The target is the CID domain of UPF0400 protein C337.03 from Schizosaccharomyces pombe.

Target sequence: MALTPDTVSSKLATLNETQESITGIAHWVMFHKRYADEIVQIWLEALYESSSNKKLLLLYLLNEVVQQSRVKKISEYIDAVSPYVVNSVADAYASVPASIKTKIKYVFDVWCQRGIFSKEILLSLQERFNNAE

Starting minibinder sequence: SLKEEIHEILDEEVERRFAEIFDAYQALPKKDPKLVAEWFRITEKLIEAFEAKDYAGAFKYLDELEEVLRKLQALQ

Every structure and binding effect described here is computed rather than measured.

The K31N mutant, modelled in complex with the target, seems to bind about as well as the starting design. K31 sits in the loop between the binder's first and second helices, where it forms a salt bridge with the target's E20. Asparagine is shorter and uncharged, and it finds no lasting partner. The binder's V36 also slips off that glutamate, while its E12 and E15 pick up the target's M1. Either the salt bridge is worth little, as is common near solvent, or the new contacts make up for it. The starting sequence remains the best design so far.

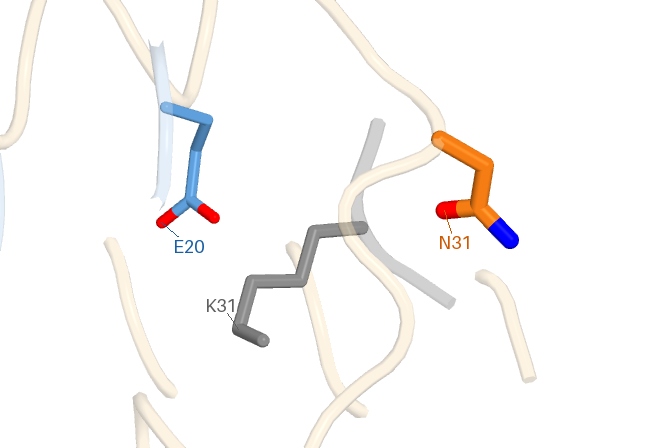
K31N beside the target's E20, with the old side chain in gray, the new one in orange and the target's residue in blue. In every panel, a dashed line is a polar contact in that particular model; some don't hold up in repeat predictions, and the text doesn't count them.

Set against the best design so far, F40Y is predicted to bind far more weakly. F40, on the binder's second helix, lies across the target's E20, T23, G24 and H27. Glycine has no side chain, so G24 plausibly leaves room for a flat ring to settle close to the target's helix. Tyrosine adds only a hydroxyl, which may be hard to fit or bury there. That is a guess, since the mutant cannot be placed reliably on the target. F40 stays.

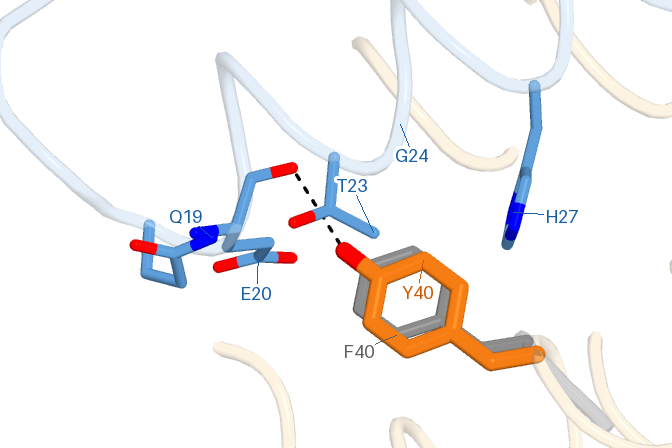
F40Y with the target's Q19, E20, T23, G24 and H27.

In the L46V mutant, the binder's predicted hold on the target is much weaker. L46, also on the second helix, is part of a hydrophobic cluster around the target's F31, along with the binder's V14, F18, I47 and F50. With valine there is no trustworthy model of the complex to inspect. Its shorter reach could leave a gap beside the target's ring, and its branching near the backbone suits a helix less well. The design keeps leucine.

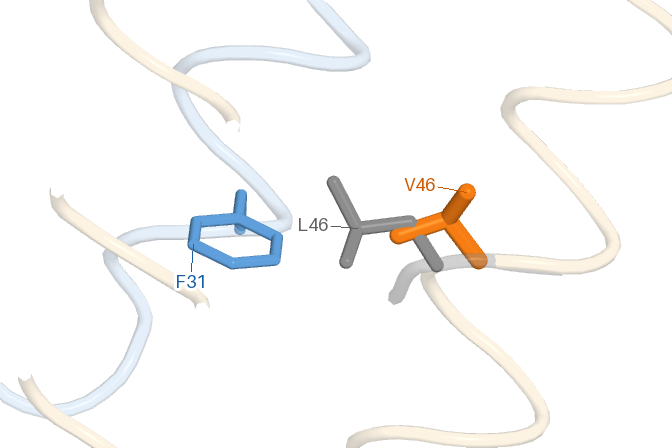
L46V next to the target's F31.

The predicted affinity of F50W trails that of the best design so far. Both the old phenylalanine and the new tryptophan reach from the second helix to the target's F31. Around them, however, the binder's V14 and E15 stop packing against that ring, and its E44 loses a hydrogen bond to the target's H27. The larger side chain may be nudging its neighbours out of place, at a cost that new contacts with the target's R34 and K72 do not cover. The change is dropped.

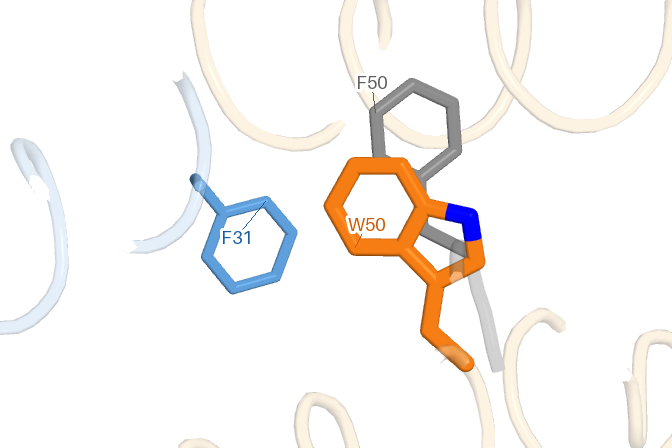
F50W and the target's F31.

Modelled with the target, F18L looks like a far weaker binder. Position 18 faces the target's F31 from the first helix, and leucine still touches it, as phenylalanine does. Yet the binder's L46 and I47 both lose their contact with that residue. This suggests that the broad aromatic ring helps organize the whole cluster, a job that takes more than being hydrophobic. The leucine is not kept.

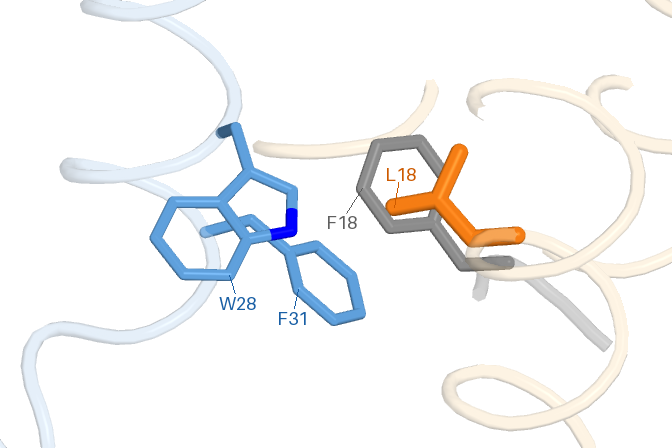
F18L with the target's W28 and F31.

Compared with the best design so far, E12V comes out weaker in the prediction. E12 lies on the first helix at the rim of the interface, just brushing the target's M1, and valine only grazes the target's R34. Elsewhere the binder's E8 gains a salt bridge to R34, but its V36, F40 and I47 lose contact with the target's E20, G24 and F31, respectively. The contacts at position 12 do not explain the result, though an exposed valine may be a poor fit for the helix. E12 stays.

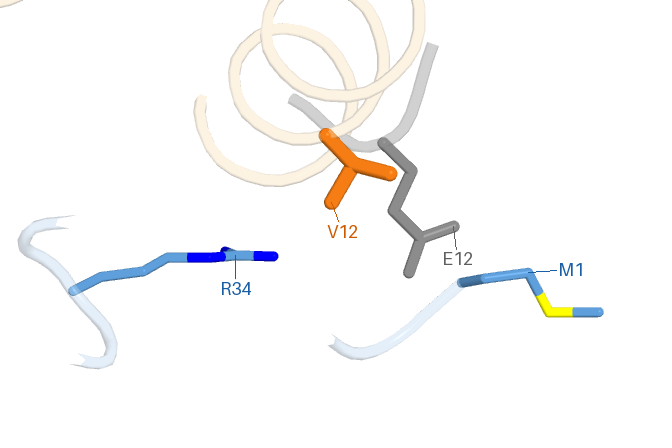
E12V with the target's M1 and R34.

With F50L, the binder's modelled grip is probably weaker. Leucine keeps this second-helix position in touch with the target's F31, but the binder's nearby I47 comes away from that ring, and its E51 no longer rests against the target's K33. Contacts appear with the target's R34 and K72, to no evident benefit. Taken with the tryptophan result, this hints that phenylalanine is a good match for the available space, and it remains in the design.

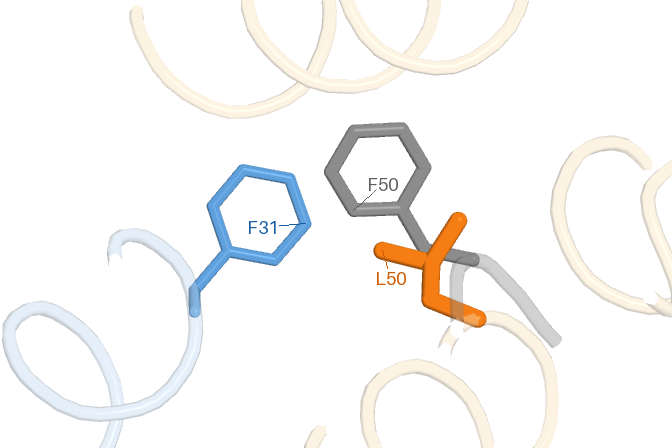
F50L beside the target's F31.

The affinity computed for Q26Y falls short of that of the best design so far. Q26, late in the first helix, rests on the target's T14 and hydrogen bonds to it. Tyrosine keeps those interactions, adds hydrogen bonds to the target's S21 and the backbone of T14, and touches the target's I25. The contacts therefore do not account for the loss. One possibility is that the new bonds fail to repay the cost of stripping water from these groups. Q26 is retained.

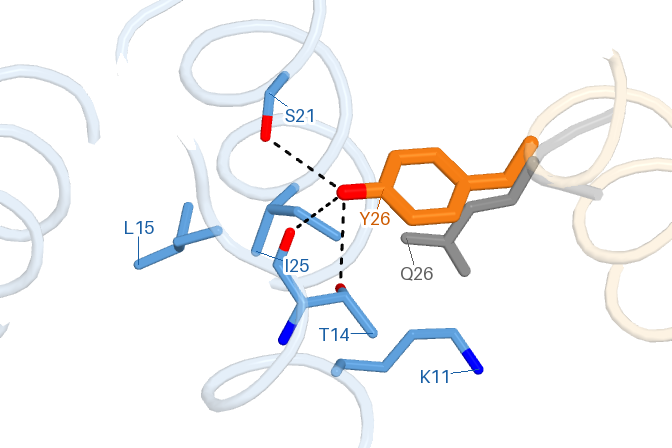
Q26Y among the target's K11, T14, L15, S21 and I25.

The F40Q mutant, modelled on the target, is probably a weaker binder. Glutamine still meets the target's T23 and H27 and adds a hydrogen bond to Q19, but it gives up the ring's contacts with the target's E20 and G24. Further along the second helix, the binder's I47 leaves the target's F31 for K72. A flexible polar side chain seems a poor substitute for a flat surface here, and the change is set aside.

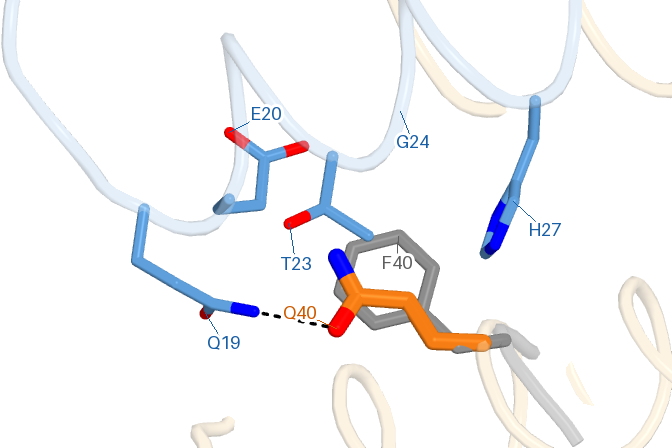
F40Q with the target's Q19, E20, T23, G24 and H27.

Next to the best design so far, E48K is predicted to be far weaker. E48, on the second helix, makes only glancing contact with the target's K72, and the lysine replacing it has no consistent partner. The binder also loses packing between its I47 and the target's F31, and between its E51 and the target's K33. Charge is a plausible cause: the target presents K33, R34 and K72 at this end of the site, and like charges can repel without touching. E48 stays.

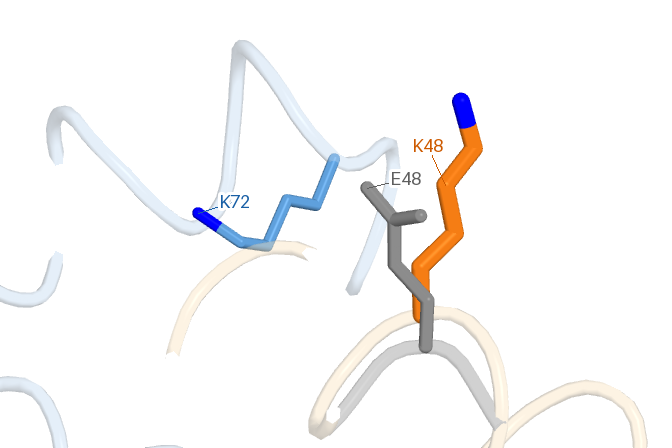
E48K and the target's K72.

In the E44L mutant, the binder's predicted hold on the target is far stronger. E44 sits a helical turn from the binder's F40, lying against the target's H27 and hydrogen bonding to it. Leucine gives up the bond and keeps the packing, while the binder's Y25 settles against the target's E20. That Y25 contact also appears in mutants that fare worse, so it is unlikely to be the whole story. More likely, a nonpolar side chain covers the histidine ring without the cost of partly burying a charge. E44L becomes the best design so far, and the next change is made on top of it.

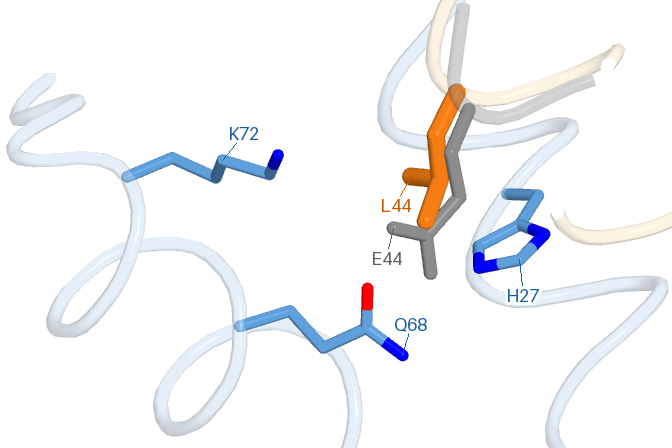
E44L with the target's H27, Q68 and K72.

The expected affinity of I47M lags far behind that of the best design so far. In the E44L design, I47 on the second helix fits against the target's H27, M30 and F31. Methionine keeps H27 and F31 but misses M30, and the binder's F22 loses the target's I25. Both side chains are hydrophobic, so shape is the likely difference, with compact, branched isoleucine filling this corner better than a flexible chain. I47 is kept.

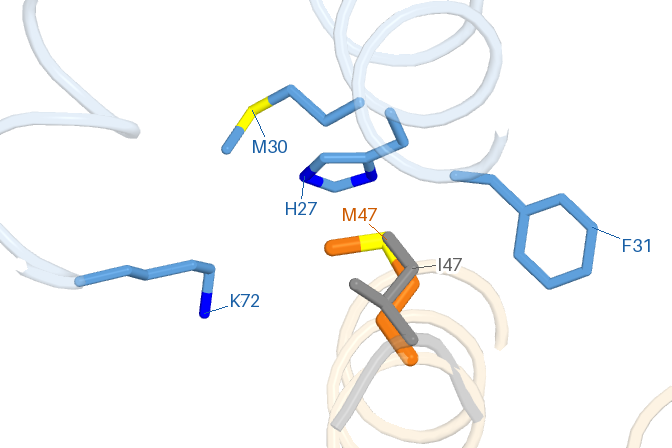
I47M among the target's H27, M30, F31 and K72.

In its modelled complex, F40N appears to be a much weaker binder. Asparagine reaches only the target's H27, losing phenylalanine's contacts with E20, T23 and G24. The binder's Y25 and K31 also lose contacts with the target's E20, which suggests that this end of the interface loosens despite scattered gains elsewhere. Since tyrosine, and probably glutamine, also do worse, the site seems to favor a wholly nonpolar ring. Phenylalanine stays.

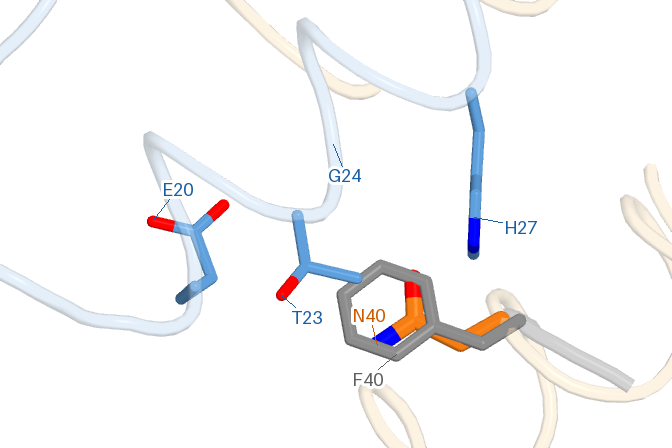
F40N with the target's E20, T23, G24 and H27.

Against the best design so far, D23E is computed to bind more weakly. D23 on the first helix forms a salt bridge with the target's K11, and glutamate forms it too. The visible loss lies elsewhere, between the binder's F18 and the target's W28. Making the same bridge with a longer side chain may shift the helix enough to disturb that packing. The design keeps aspartate.

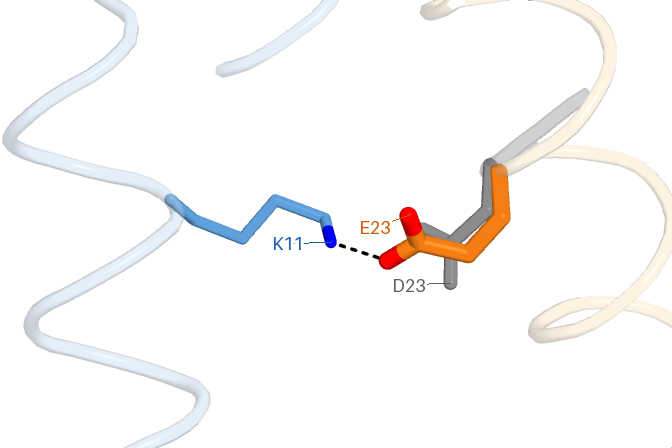
D23E beside the target's K11.

With F18Y, the binder's hold on the target is predicted to tighten slightly. Tyrosine preserves the first helix's aromatic contacts with the target's W28 and F31, and extends them to H32. Unlike leucine at this position, it keeps the ring, and its hydroxyl may sit comfortably near the polar histidine. The same swap fares very badly at position 40, a reminder of how much the surroundings matter. F18Y joins E44L in the best design so far.

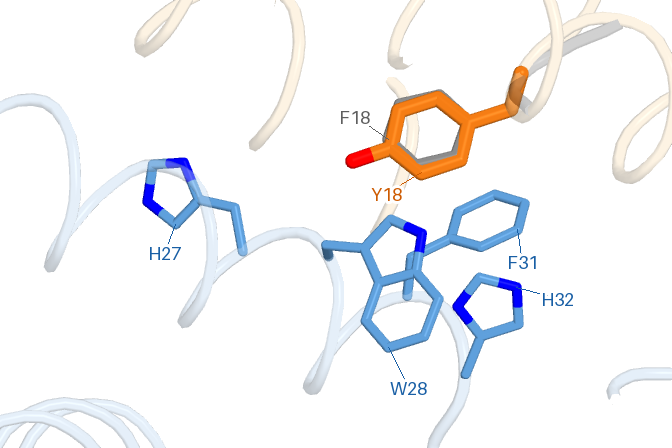
F18Y with the target's H27, W28, F31 and H32.

The predicted affinity of E51S edges past that of the best design so far. E51, near the end of the second helix, lies along the target's K33 and forms a salt bridge with it. Serine only skims the target's K33 and I74, while the binder's L44 gains contact with the target's K72. The contacts do not clearly explain the small gain, but an exposed bridge may contribute little, and a smaller side chain may let the helix settle. The change is kept.

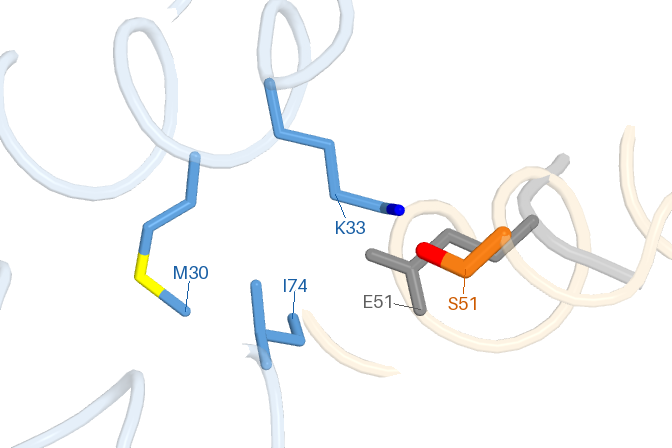
E51S with the target's M30, K33 and I74.

The best design overall is F18Y+E44L+E51S. It has a confidently modelled interface and is predicted to bind far better than the starting design, with E44L supplying the large step.

Final sequence: SLKEEIHEILDEEVERRYAEIFDAYQALPKKDPKLVAEWFRITLKLIEAFSAKDYAGAFKYLDELEEVLRKLQALQ

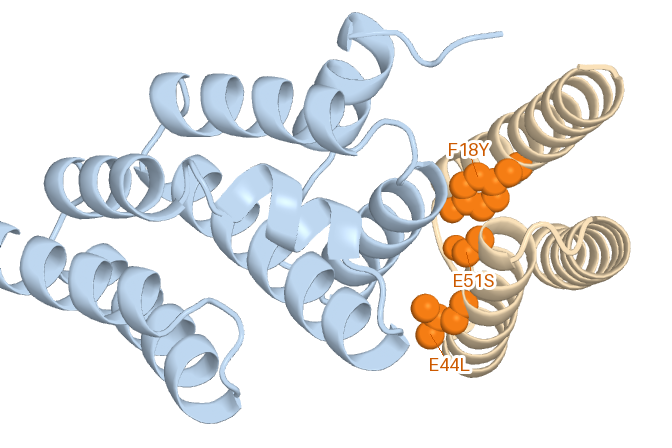
The whole final complex, with the target in pale blue, the binder in pale orange and the side chains of F18Y+E44L+E51S as orange spheres.

The predictions favor a binder that lays a closely fitted, mostly nonpolar surface along the target's helix from E20 to H32. The target's F31 is surrounded by the binder's V14, Y18, L46, I47 and F50. Position 18 does best with an aromatic ring, tyrosine slightly ahead of phenylalanine, while 46 prefers leucine to valine and 47 prefers isoleucine to methionine. At 50, phenylalanine beats tryptophan and probably leucine. Over the target's G24 and H27, the favored pair is phenylalanine at 40 and leucine at 44. The binder's F22 also covers the target's G24, I25 and W28, though no mutant tests it.

Around that core, the predictions favor aspartate at binder position 23 opposite the target's K11, glutamine at 26 opposite T14, and glutamates at 12 and 48 near R34 and K72. The salt bridges from binder positions 31 and 51 look dispensable, and a small serine does slightly better at 51. The things to avoid are reshaping the hydrophobic side chains around the target's F31, adding polar groups at binder position 40, placing a positive charge at 48, and assuming that extra hydrogen bonds will mean tighter predicted binding.